Scientist: The target is the Activator of Hsp90 ATPase homologue 1/2-like C-terminal domain-containing protein from the Bacteroidota/Chlorobiota group: MHTNHQSKYQTIIKAPIEKVWNALTNPEIVKQYFFGSNQETDWAVGSPILWTGEYEGTTYVDKGVVLEFLPNKKLSFSYLSSWSGLEDKPENYLLVSYEVNKTENGTELTITQSNYDEEKAKHSEENWGVVIDGLKKLVE

The starting binder is this nanobody: QLQLVESGGGLVQAGGSMRLSCAASRNIRYLIVGWHRQAPGKQRELVAKISESYIEYADSVKGRFTISRDNTKNTVYLQMNSLKVEDTAVYYCAASRPLSGLDYWGQGTQVTVSS

The predicted pose of the binder on its target:
């Protein structure tokens, strides 16, 4: 699994930790802020996690495996984009983690992700900011 | 495969206005699209980003620049008002899919603001 060039996005969400966790793990909510992506998983460690949708009439399927799932605390999964052009091999999968912590004024969310290079790491952090601002509008 | 073509750049006097366009060859509705700029001798910096539910501006352009999009034309616009000499740069359109880490860049359009 590719673990280099990590990016980190961290923010405070003005909502209870259980509501934030539900927004991260409930496919019906995820679809609303993750640009129509269908999150398909049972959140069992070792089980698949898929991210599917349509782009110009063609179905895309990004795939990975659930690596950790600690409700209201942490989850992680491996991830390979169907657009990467890379072979479906363990060394080509990226690592993605969500961590939540209760704070005095809400929930601290930390998202970390490995990336293929440093430029992609910078863009990944920026893109997570866009995604999570959409989540904030739903839960705050 | 996704192609981005910037247009609308050129020479403008300080205090003037200019509108940039970024035409995409494919549907951009579910992408994050943004404008970046690179001044001579400087690193490329974010100017503005837009998605279906989100708009962000760099502090240096807030109140002067407006990003918008027309999904029926697969086009993103940057309206630049009250231009300053320090806005002089090559402006690039970029689009990305969240999570994938993949992004697409145009070739850029020059904006020159004269005093």
């Amino acid at each position: 699994m590719h673990t280099n060039h990590q990016s980190k996005y961290q923010t405070i969400i003005k909502a209870p930790i259980e509501k934030v966790w539900n927004a991260l793990t409930n496919p019906e909510i995820v679809k609303q802020y993750f640009f129509g992506s269908n999150q398909e998983t049972d959140w069992a460690v070792g089980s698949p996690i898929l991210w599917t949708g349509e782009y110009e009439g063609t179905t895309y399927v990004d795939k990975g495996v659930v690596l950790e799932f600690l409700p209201n605390k942490k989850l992680s999964f491996s991830y390979l984009s169907s657009w990467s052009g890379l072979e479906d091999k363990p060394e080509n999968y990226l690592l993605v983690s969500y961590e939540v912590n209760k704070t005095e004024n809400g929930t601290e969310l930390t998202i970390t992700q490995s990336n293929y290079d440093e430029e992609k790491a910078k863009h990944s952090e920026e893109n997570w900011g866009v995604v999570i601002d959409g989540l904030k509008k739903l839960v705050e | 495969q996704l192609q981005l073509v910037e247009s609308g750049g050129g020479l403008v006097q300080a205090g003037g206005s200019m509108r940039l366009s970024c035409a995409a060859s494919r549907n951009i509705r579910y992408l994050i699209v943004g404008w970046h700029r690179q001044a001579p001798g400087k690193q490329r910096e974010l100017v503005a980003k837009i998605s279906e539910s989100y708009i962000e501006y760099a502090d240096s352009v807030k109140g002067r620049f407006t990003i918008s999009r027309d999904n029926t034309k697969n086009t993103v616009y940057l309206q630049m008002n009250s231009l300053k000499v320090e806005d002089t740069a090559v402006y690039y359109c970029a689009a990305s899919r969240p999570l994938s880490g993949l992004d697409y860049w145009g070739q850029g359009t020059q904006v020159t603001v004269s005093s």

What does the site look like?

Colleague: Numbering runs sequentially along each chain, with no antibody scheme. The target offers aromatic residues, including F34, F35, Y79, W83 and W128, and a helical stretch from E119 to K137 that mixes charged, polar and hydrophobic side chains. Nothing here comes from an assay; all structures and binding effects are computed.

Scientist: What does Y104F do, in the binder's CDR3 loop?

Colleague: The starting design has no reliable placement on the target, so Y104 has no contacts to describe. The predicted effect is neutral, and we keep the starting sequence. Removing the hydroxyl leaves the placement uncertain.

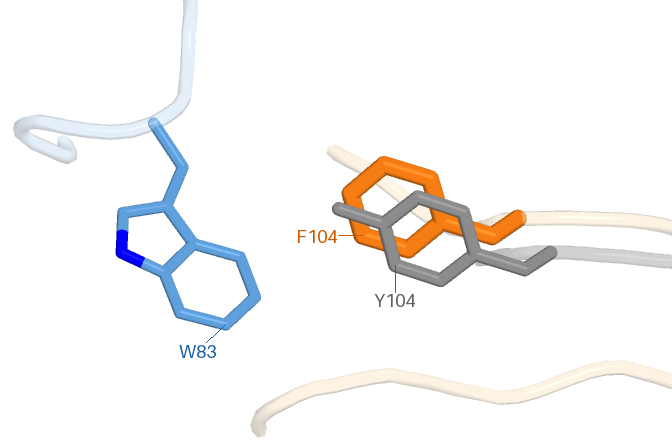
Y104F with target W83, showing the old side chain in gray, the new one in orange and the target in blue. These views use one predicted model apiece and draw its polar contacts as dashes; a bond that most other predictions lack is treated as absent in the text.

Scientist: And P98S, in the same loop?

Colleague: The proline's partners are likewise unknown. This mutant outperforms the start in silico and becomes the working design. It has a defined pose, with S98 brushing target F35, Y79, S81, W83 and N127. Such light contacts suggest that the gain comes from freeing the backbone of proline's ring.

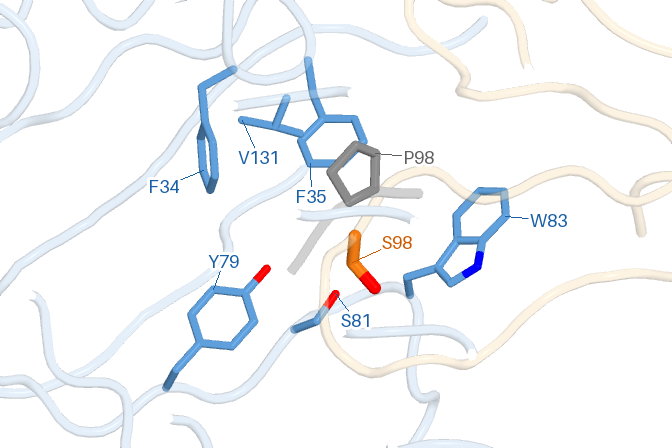
P98S with target F35, Y79, S81 and W83.

Scientist: What about S100Q, a little further along?

Colleague: S100 grazes target S81, L94, Q113, N115, Y116 and K120. The mutant is a poorer predicted binder, so serine stays. Glutamine packs against target Y79, S81, L94 and Y116, hydrogen bonding to Y116 and the S81 backbone. But binder H36 loses its hydrogen bond to target E126, and binder R44 its salt bridge to target E119. Fitting the longer side chain may displace the framework.

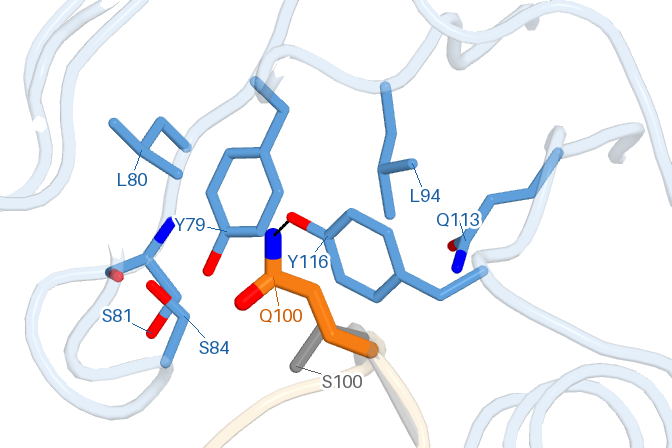
S100Q with target Y79, S81, L94 and Y116.

Scientist: How does the neighbouring replacement L99I fare?

Colleague: L99 rests against target F34, F35, N127 and W128, while its backbone hydrogen bonds to target Q113 and S124. The predicted effect is positive, and L99I is carried forward. Isoleucine keeps those backbone bonds and aromatic partners, trading target N127 for Y79. Its branching, closer to the backbone, probably fits this aromatic pocket better.

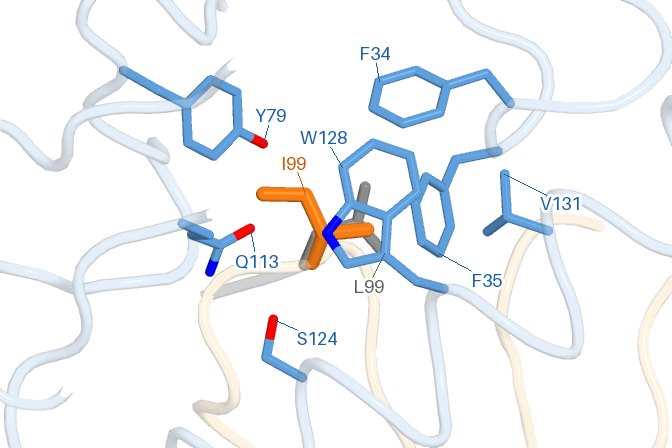
L99I with target F34, F35, Y79 and W128.

Scientist: Over in CDR1, what happens with Y30N?

Colleague: Y30 lies against target loop residues F35 and G36. The mutant is a better predicted binder and becomes the working design. Asparagine touches the same residues, so the contacts don't explain the gain, though a large ring appears unnecessary here.

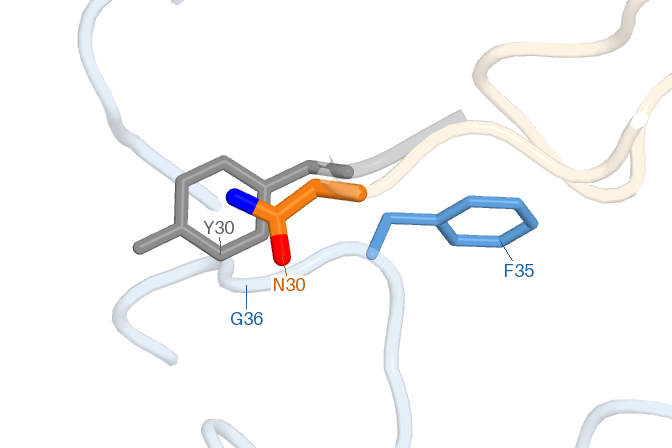
Y30N with target F35 and G36.

Scientist: And S96R, near the start of CDR3?

Colleague: S96 hydrogen bonds to target N127. This mutant underperforms in silico by a wide margin, and we keep serine. With arginine, the nanobody can no longer be placed reliably. A long, charged side chain may simply not fit where a small hydroxyl meets the helix.

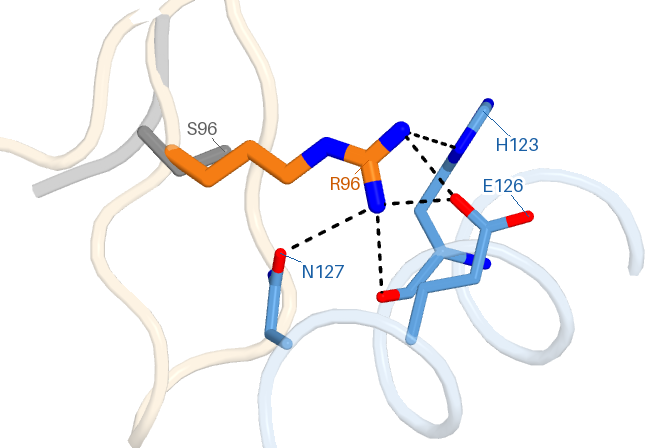
S96R with target H123, E126 and N127.

Scientist: What does G101Q do in that loop?

Colleague: G101 sits lightly against target K120, H123 and S124. The predicted effect is strongly negative, so glycine remains. Glutamine packs against target K120, but contacts disappear elsewhere, including binder R44's backbone hydrogen bond with target K122 and binder S98's packing against target Y79. The loop may need glycine's small size or backbone freedom.

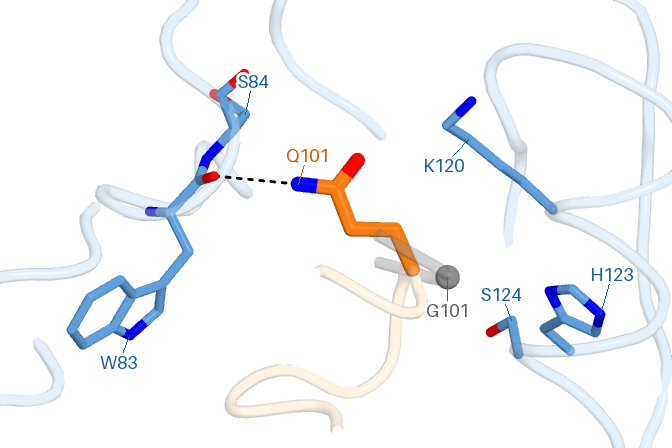
G101Q with target K120, H123 and S124.

Scientist: How about D103V, also in CDR3?

Colleague: D103 forms a hydrogen bond with target H123. The mutant is a poorer predicted binder and is set aside. Valine touches that histidine, but its side chain cannot hydrogen bond, and binder L102 loses its packing against target Y116. The polar link probably helps position the loop.

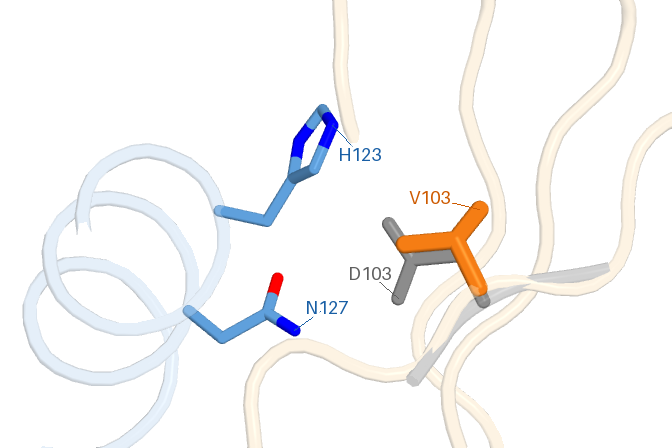
D103V with target H123 and N127.

Scientist: And next door, L102D?

Colleague: L102 leans on target S84, Y116 and K120. The mutant performs about the same in silico, so the working design keeps leucine. Aspartate still touches target S84 and K120, adding a salt bridge to that lysine and a backbone hydrogen bond with target W83. These gains may offset lost packing, including that against target Y116.

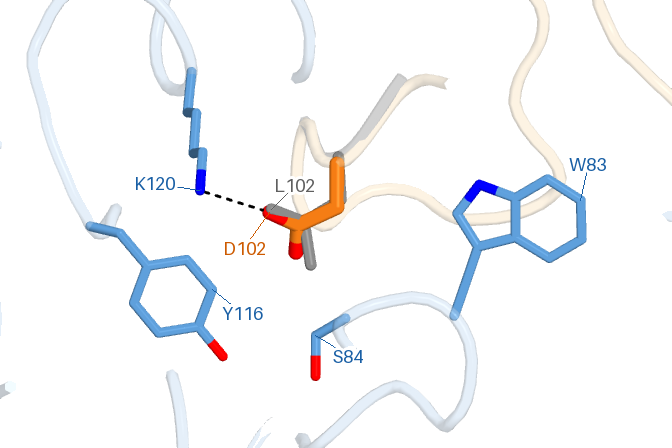
L102D with target W83, S84, Y116 and K120.

Scientist: What comes of R97L, earlier in CDR3?

Colleague: R97 lies against target W83. The mutant underperforms in silico, and arginine stays. Leucine packs against target Y55 and W83, and binder S98 gains a hydrogen bond to target S81, so the contacts don't account for the decline. Perhaps arginine's long, positive side chain suits the tryptophan ring better.

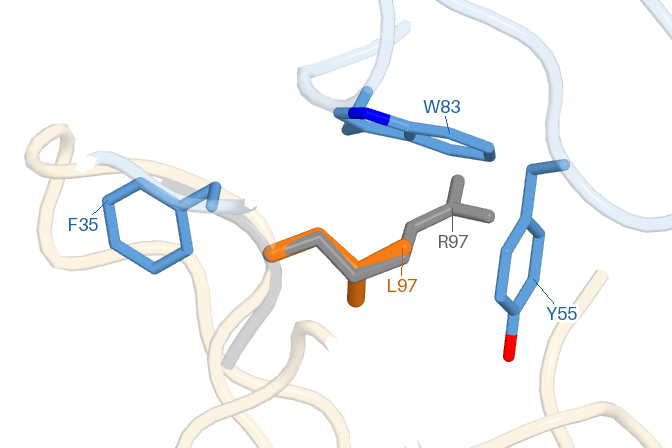
R97L with target F35, Y55 and W83.

Scientist: What if we reverse a charge with D103R?

Colleague: The aspartate, again, hydrogen bonds to target H123. The predicted effect is negative, and we retain D103. Arginine packs against that histidine and forms a salt bridge with target E126, but binder K49 loses its own bridge to E126, and binder L46 its packing there. Arginine seems to compete for an occupied partner, and like valine it gives up the original hydrogen bond.

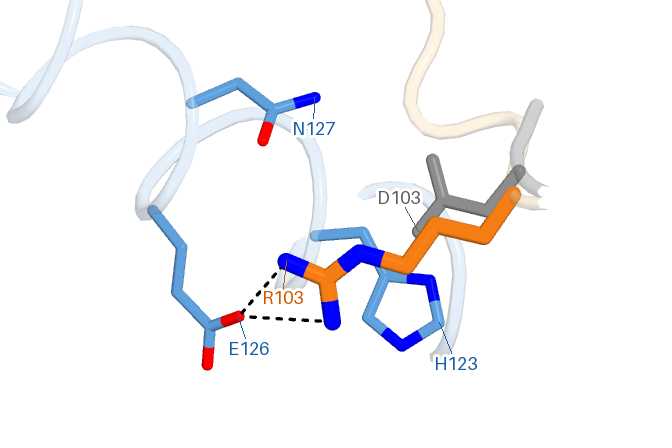
D103R with target H123, E126 and N127.

Scientist: In CDR2, how does Y54Q turn out?

Colleague: Y54 contacts target V130 and D133 on the helix. This mutant outperforms the working design in silico and takes its place. Glutamine sits against target D133 and G134, and binder L2 gains contact with target W83. A slimmer, more flexible side chain may be easier to accommodate along the helix.

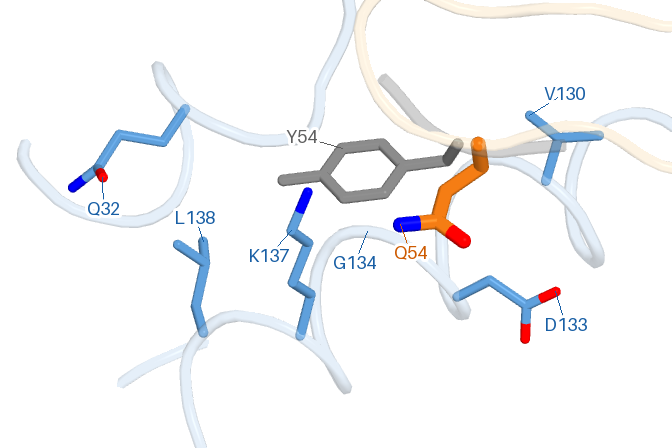
Y54Q with target V130, D133 and G134.

Scientist: Back in CDR3, what about G101E?

Colleague: The glycine still just skims target K120, H123 and S124. The mutant is a far poorer predicted binder and is dropped. Glutamate hydrogen bonds to target S81 and touches target S84, while binder R97 and S98 lose packing against target Y60 and Y79, respectively. Since neutral glutamine also fares badly, bulk or backbone shape is a likelier cause than charge alone.

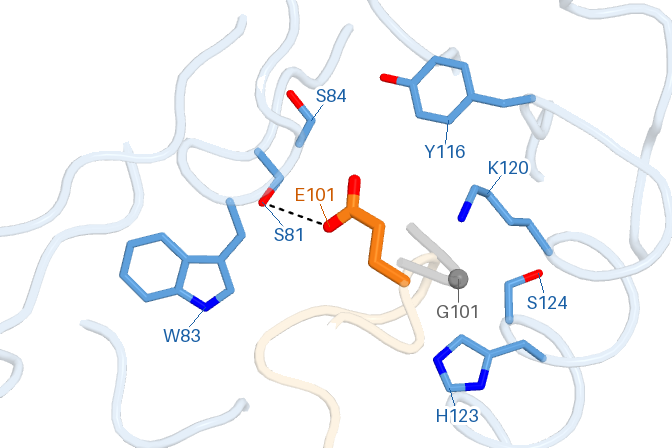
G101E with target S81, S84, K120 and H123.

Scientist: And the replacement R97D?

Colleague: In the working design, R97 packs against target Y60 and W83 and hydrogen bonds to target S82. The predicted effect is large and negative, so R97 stays. Aspartate still touches target W83 and hydrogen bonds to target S81, but it lies near the like charge of target D62. The pose shifts, and binder N27 loses its backbone hydrogen bonds with target Y55 and E56. Repulsion plausibly adds to the cost of removing arginine seen with leucine.

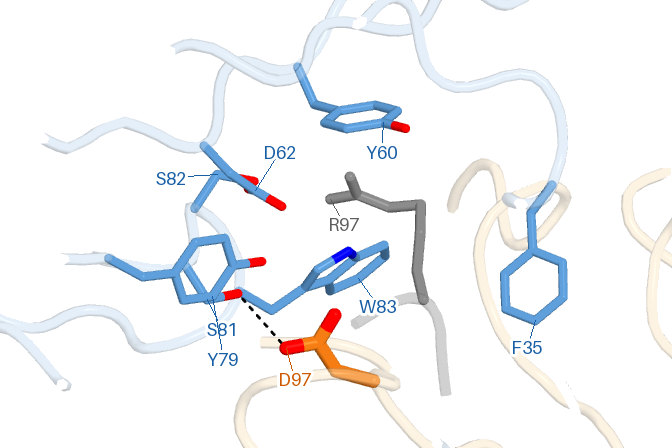
R97D with target Y60, D62, S81 and W83.

Scientist: What does Q54G do in CDR2?

Colleague: Q54 rests on target D133 and G134. The mutant is a better predicted binder, and we adopt it. Glycine only brushes target V130, D133, G134 and K137, but neighbouring binder I55 gains a backbone hydrogen bond with target D133. The trend from tyrosine through glutamine to glycine suggests that less bulk lets this loop settle against the helix.

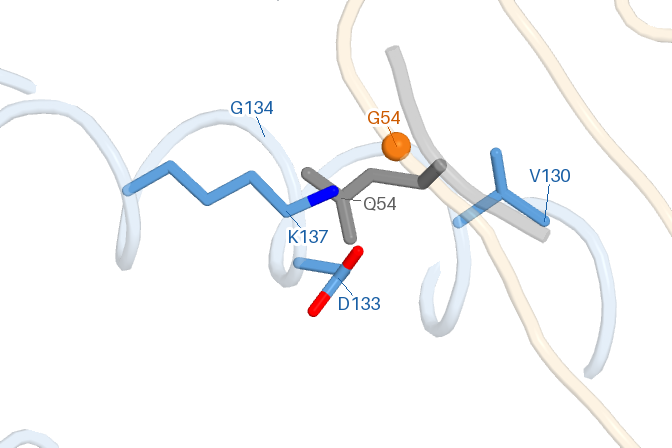
Q54G with target V130, D133, G134 and K137.

Scientist: Which design is best overall?

Colleague: The one carrying Y30N, Y54G, P98S and L99I. It is a far better predicted binder than the start, with a confidently modelled interface: QLQLVESGGGLVQAGGSMRLSCAASRNIRNLIVGWHRQAPGKQRELVAKISESGIEYADSVKGRFTISRDNTKNTVYLQMNSLKVEDTAVYYCAASRSISGLDYWGQGTQVTVSS

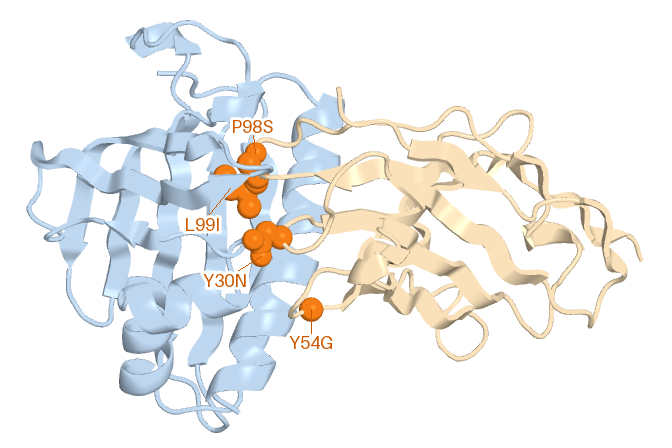
The final complex, with the target in pale blue, the binder in pale orange and side chains that differ from the start as orange spheres.

Scientist: So what does this target want from a binder?

Colleague: The predictions favor a CDR3 that places a branched hydrophobic residue, I99, among target F34, F35, Y79 and W128, with its backbone bonded to target Q113 and S124. Around it, they favor serine over proline at binder position 98, glycine at 101 and arginine at 97, which lies against target W83. Short polar side chains suit the helix, with binder S96 bonding to target N127 and binder D103 to target H123. Binder position 102 accepts leucine or aspartate.

In the other loops, the predictions favor smaller residues: asparagine at binder position 30, against target F35, and glycine at binder position 54. The modelled interface also rests on binder H36 and K49 engaging target E126, and binder R44 pairing with target E119.

They disfavor long side chains at binder positions 96, 100 and 101, negative charge at 97, and valine or arginine at 103. A new hydrogen bond or salt bridge can accompany poorer predicted binding, so weigh each against what the rest of the interface loses.